The target is the delta subunit of ATP synthase from Brachyspira. Its binding site is mostly helical, a hydrophobic patch bordered by polar and charged side chains.

Target sequence: MNSNEEKLLTPAASAIFNIAKEAGLINEIYKELKECSKLFEDEEIKKYFDDKKIDKREKTKLVEKKLKSIFSKEIFSFINLLIENELIDELANIADIYGKMLDEYNNTVRVKIIASCSINEDTIKKIIDTIKTFSDKKIEYTIEVDDSLIGGIIVNIGDTVYDYSIKNQINMMKNRFV

Starting design, a 69-residue minibinder: SPPLSRAERRLKRDFEREARGFVAVYNEALRRARSPEDMLRAAFNYVVAARPAIDRYDREMRRLKRARQ

Folding the sequences together gives this model.
Amino acid sequence: MNSNEEKLLTPAASAIFNIAKEAGLINEIYKELKECSKLFEDEEIKKYFDDKKIDKREKTKLVEKKLKSIFSKEIFSFINLLIENELIDELANIADIYGKMLDEYNNTVRVKIIASCSINEDTIKKIIDTIKTFSDKKIEYTIEVDDSLIGGIIVNIGDTVYDYSIKNQINMMKNRFV
Amino acid sequence: SPPLSRAERRLKRDFEREARGFVAVYNEALRRARSPEDMLRAAFNYVVAARPAIDRYDREMRRLKRARQ
């Protein structure tokens, strides 16, 4: 999602965030947004809801039938407005923006560690301790393994990417010899 | 950031003028909102109104920058 898309969708994310904050449900609503976003990314569900030939009222009837009892009234209303405005395909992007708002509210930075293979906890601790030398925020991190990395790691700190993979170093060398 | 050409500066100014209009309508709708539903509708009305202008700006800016390379 580029900067202009984020700016476009921020009012929608801000509206549901402020509603959730006033209701004291900002964490619960975030969990539901993520669950809904996963549901609407299922291949068959996505195909149905992205199909503009299907009447919006049929889509809202299906949501009422299947989702009304599962999710909060806030999420149910939000999903119906997405359908009404033909924006259900933006749900995952809106959930991401909401998550950034939640992190800012909690003074938290998210760190994603992508490694070519499993890494030990001592290495993880060193990475986190290094981040703490230049950030006073609470650190929340996840670890993923990506076999397509030849070696090394990628560390995403918020929106900033630190790519120390061998794959990236090889690509940088190729660019210098072209 | 790299300096903008004359054409790029004009595109940016025209877009910013148009965007102030969308923001003004959105802010007025927020001031009048009486319920969570009102707030959500104001936000979605903004997204729908602004999307074509943002898409056009992004497309034209990419075209102008490619023409300089």

All structures and outcomes here are computed predictions, and none has been tested in the laboratory. Each mutant is made from the best design so far, called the incumbent, and compared with it. Residues belong to the binder unless identified as the target's.

## Tyr26Glu

Q: What does Tyr26Glu do in the binder's first helix?

A: Predicted affinity is about unchanged. The tyrosine ring rests on target Pro11, which glutamate only grazes, so this contact appears dispensable. The starting design remains the incumbent.

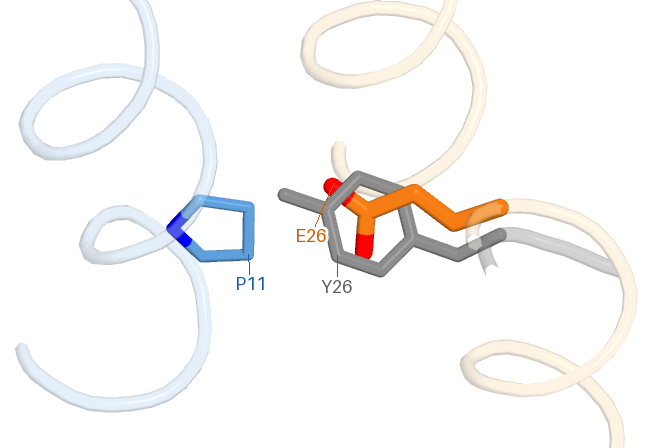
Tyr26Glu beside target Pro11, with the old side chain in gray, the new one in orange and the target in blue. Throughout, dashed lines are the polar contacts of just the one model drawn; only those that persist from model to model count as bonds in the text.

## Pro36Tyr

Q: How does Pro36Tyr, early in the second helix, fare?

A: The mutant is a poorer predicted binder and is set aside. Proline sits against target Ile19, whereas the tyrosine version cannot be placed reliably. The large ring may be hard to accommodate here.

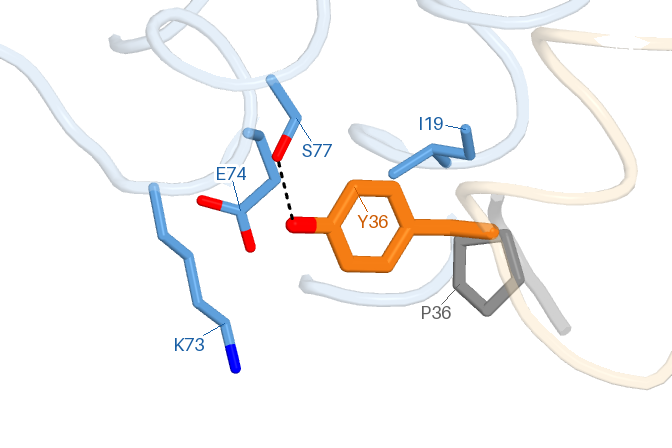
Pro36Tyr with target Ile19, Lys73, Glu74 and Ser77.

## Val47Phe

Q: What comes of Val47Phe, midway along the second helix?

A: Predicted affinity decreases, so valine stays. It nestles against target Leu8 and Leu87, and with phenylalanine the binding geometry becomes uncertain. Both side chains are hydrophobic, which points to size or shape as the problem.

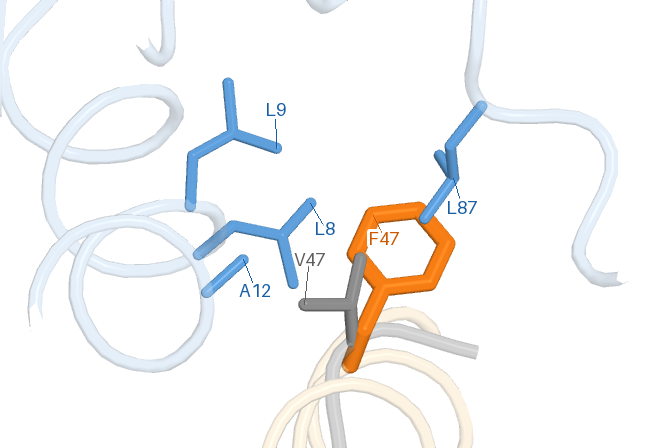
Val47Phe among target Leu8, Leu9, Ala12 and Leu87.

## Arg51Gln

Q: What happens when Arg51Gln removes a charge one turn further on?

A: The mutant underperforms in silico. Arginine lies against target Leu8 and forms a salt bridge with target Glu90. Neutral glutamine cannot form that bridge, which may be why no dependable binding mode emerges in this design.

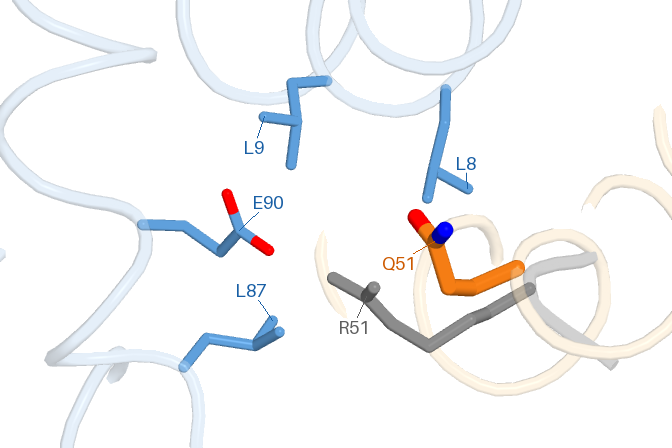
Arg51Gln overlaid on the incumbent's pose, with target Leu8, Leu9, Leu87 and Glu90.

## Arg51Ile

Q: And a hydrophobic change at the same position, Arg51Ile?

A: It is also predicted to diminish binding, and arginine is retained. Isoleucine could in principle suit target Leu8, but it offers target Glu90 no charge. Its actual contacts remain unresolved.

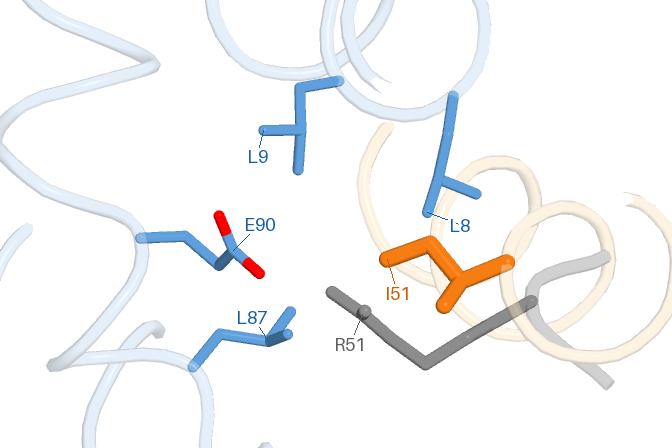
Arg51Ile overlaid on the incumbent's pose, with target Leu8, Leu9, Leu87 and Glu90.

## Tyr46Leu

Q: How does the second helix respond to Tyr46Leu?

A: Predicted affinity decreases, and the change is dropped. Tyrosine leans on target Pro11, while the leucine mutant's placement is doubtful. Aromatic rings often stack well on proline, and leucine may be a poor substitute for that flat face.

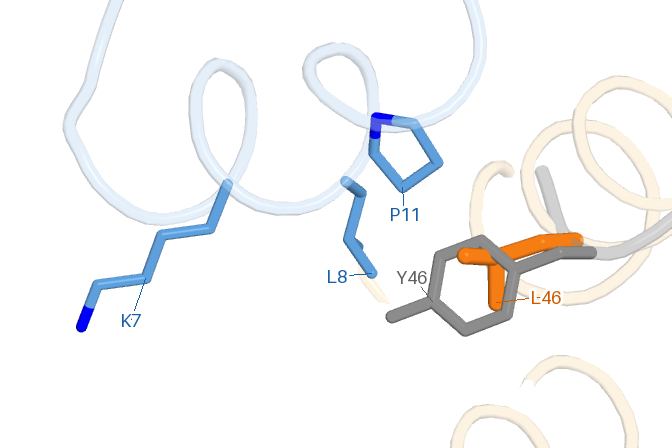
Tyr46Leu with target Lys7, Leu8 and Pro11.

## Met39Arg

Q: What is the effect of Met39Arg, also in the second helix?

A: The mutant is a better predicted binder and becomes the incumbent. Methionine only brushes target Ala15 and Asn18, but arginine reaches target Glu22 to form a salt bridge. That pairing seems to outweigh a lost contact between Leu40 and target Ile16.

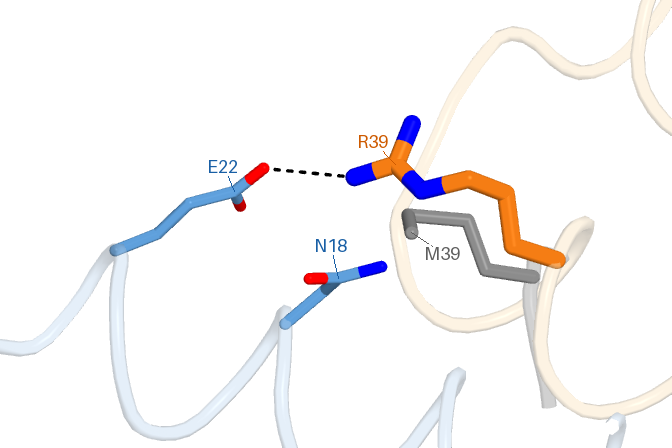
Met39Arg with target Asn18 and Glu22.

## Asp58Glu

Q: What does the longer acid of Asp58Glu do, late in the second helix?

A: It performs about the same in silico, so aspartate stays. Aspartate hydrogen-bonds to target Asn4, and glutamate bonds to both target Asn2 and Asn4. The added bond may be worth little because it involves an exposed loop at the target's N terminus.

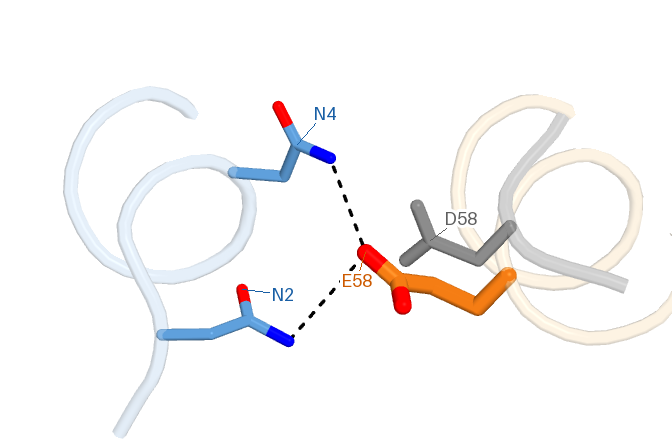
Asp58Glu with target Asn2 and Asn4.

## Arg41Tyr

Q: How does Arg41Tyr, in the second helix, compare with the incumbent?

A: It is a far poorer predicted binder and is discarded. Arginine contacts target Leu81 and makes a salt bridge with target Glu84. The tyrosine mutant has no trustworthy pose, perhaps because a neutral ring cannot serve both partners.

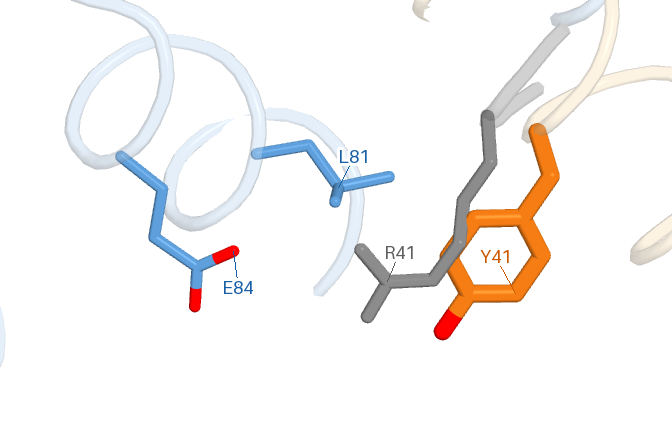
Arg41Tyr with target Leu81 and Glu84.

## Ala19Asp

Q: What follows from Ala19Asp in the first helix?

A: Predicted affinity increases, and the change is carried forward. Alanine has no lasting contact with the target, whereas aspartate forms a salt bridge with target Lys7, a likely source of the gain. Elsewhere, Ala43 meets target Ala12, Val47 meets target Leu9, and Asp58 hydrogen-bonds to target Asn2.

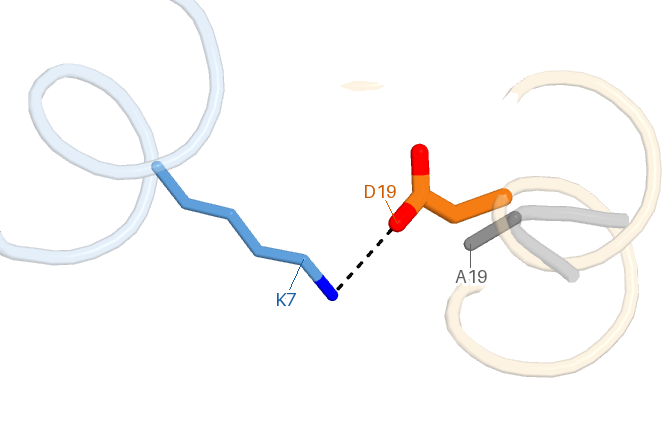
Ala19Asp with target Lys7.

## Pro36Asn

Q: What about Pro36Asn, which puts a small polar residue early in the second helix?

A: It is predicted to boost binding greatly, giving a new incumbent. The contacts do not explain why. Asparagine touches target Ile19 as proline does, and the extra contacts just acquired by Ala43, Val47 and Asp58 fall away.

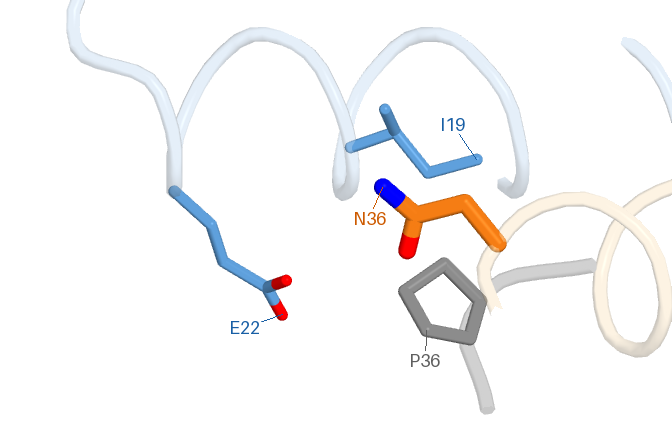
Pro36Asn with target Ile19 and Glu22.

## Ile54Tyr

Q: How does Ile54Tyr fare, further along that helix?

A: The mutant outperforms the incumbent in silico and replaces it. Tyrosine keeps isoleucine's contacts with target Asn4 and Leu8 and adds target Lys7. Its ring plausibly covers more surface, while its hydroxyl suits the site's polar edge.

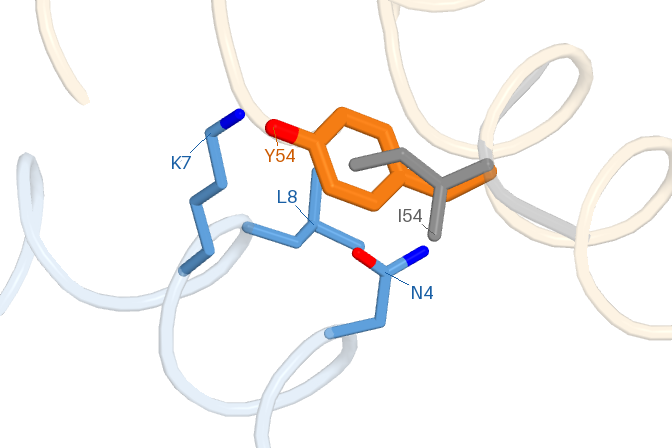
Ile54Tyr with target Asn4, Lys7 and Leu8.

## Ala43Leu

Q: What happens when Ala43Leu enlarges a side chain in the second helix?

A: Predicted affinity decreases sharply, so alanine stays. Its methyl group sits against target Pro11, and the leucine mutant finds no convincing fit. The two proteins probably approach too closely here for the extra bulk.

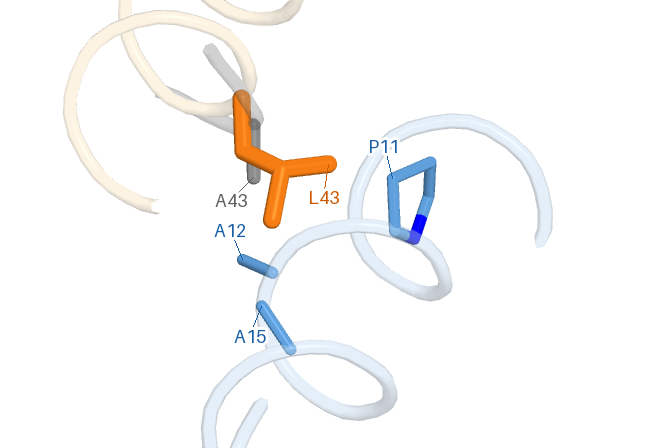
Ala43Leu with target Pro11, Ala12 and Ala15.

## Phe44Arg

Q: What does Phe44Arg do at the next position?

A: It underperforms by a wide margin in silico and is rejected. Phenylalanine fills a hydrophobic pocket of target Ala12, Phe78, Leu81, Leu82 and Leu87. Arginine instead lies against target Asn85 and Leu87, hydrogen-bonding to the former's backbone.

Glu37 gains contact with target Leu81 and Ala43 with target Ala12, but Arg39 loses its bridge to target Glu22, and Leu40 parts from target Ile16 and Ile19. The pocket's poor match for a charge is the likely cause.

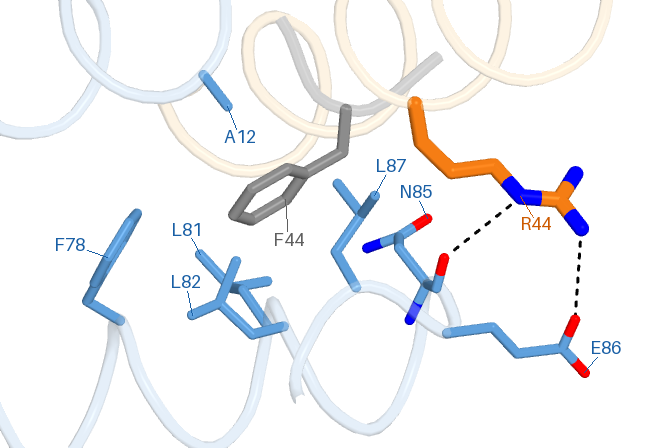
Phe44Arg with target Ala12, Phe78, Leu81, Leu82, Asn85 and Leu87.

## Val47Ile

Q: What comes of adding one carbon with Val47Ile?

A: Predicted binding holds about level, and valine is kept. Both side chains touch target Leu8, Leu9 and Leu87. This leucine cluster apparently accepts a slightly larger branched residue more readily than the phenylalanine tried earlier.

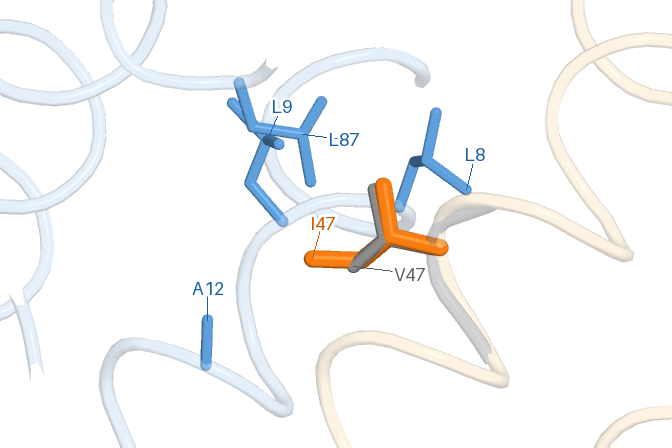
Val47Ile among target Leu8, Leu9, Ala12 and Leu87.

## Arg51Lys

Q: How does Arg51Lys, which keeps the positive charge, compare?

A: It is a comparable predicted binder, and the incumbent stands. Lysine preserves the contact with target Leu8 but not the salt bridge to target Glu90, suggesting that this design can spare the bridge.

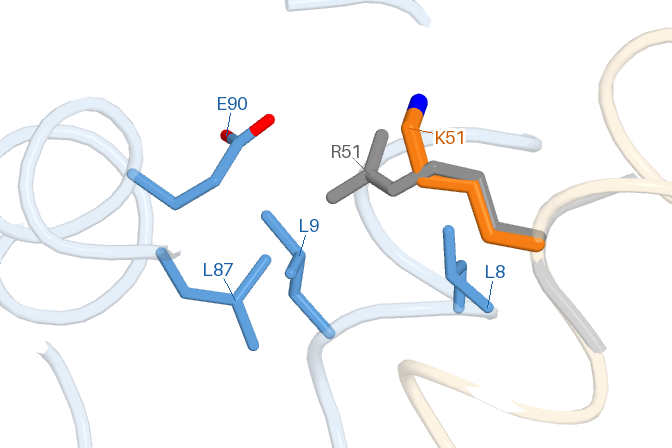
Arg51Lys with target Leu8, Leu9, Leu87 and Glu90.

## Arg51Gln revisited

Q: What does Arg51Gln do in the current incumbent?

A: Predicted affinity barely moves, and arginine stays. Like lysine, glutamine touches target Leu8 without bridging to target Glu90. The same change underperforms in the starting design, so the changes adopted since may make the interface less reliant on this bridge.

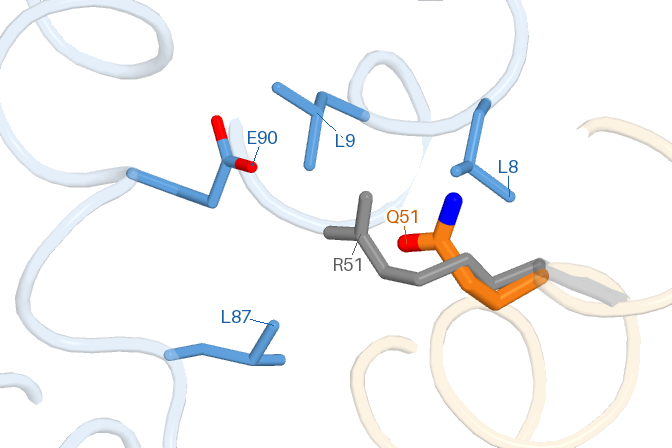
Arg51Gln with target Leu8, Leu9, Leu87 and Glu90.

## The best design

The overall best carries Ala19Asp/Pro36Asn/Met39Arg/Ile54Tyr. It is a far better predicted binder than the start, and its interface is modelled with confidence.

Final sequence: SPPLSRAERRLKRDFEREDRGFVAVYNEALRRARSNEDRLRAAFNYVVAARPAYDRYDREMRRLKRARQ

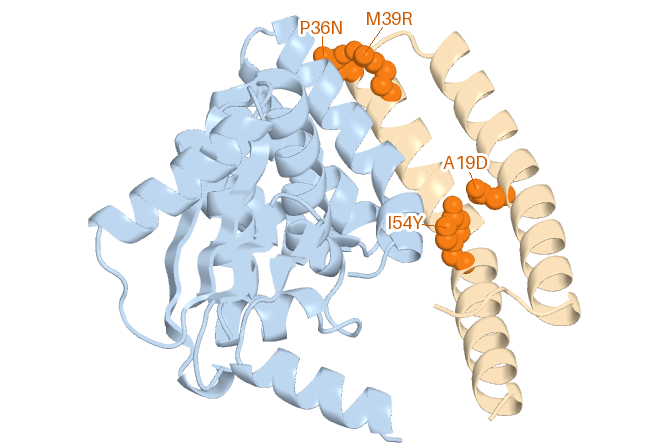
The whole final complex, with the target in pale blue, the binder in pale orange and side chains that differ from the start as orange spheres.

## What this target wants

The predictions favor a helix with a hydrophobic center. Phe44 fills the pocket around target Phe78 and Leu82, with Leu40 alongside. Small Ala43 and aromatic Tyr46 meet target Pro11, and valine or isoleucine at position 47 fits the target's leucines.

Around that center, they favor complementary charges: Asp19 for target Lys7, Arg39 for target Glu22 and Arg41 for target Glu84. The pairing of Arg51 with target Glu90 seems to matter in the starting design but is optional in the best one. Tyrosine is preferred at position 54, and asparagine strongly so at 36, though the reason for the latter is unclear.

The predictions argue against extra bulk at position 43, large rings at 36 or 47, a charge at 44, and giving up either the arginine at 41 or the aromatic ring at 46.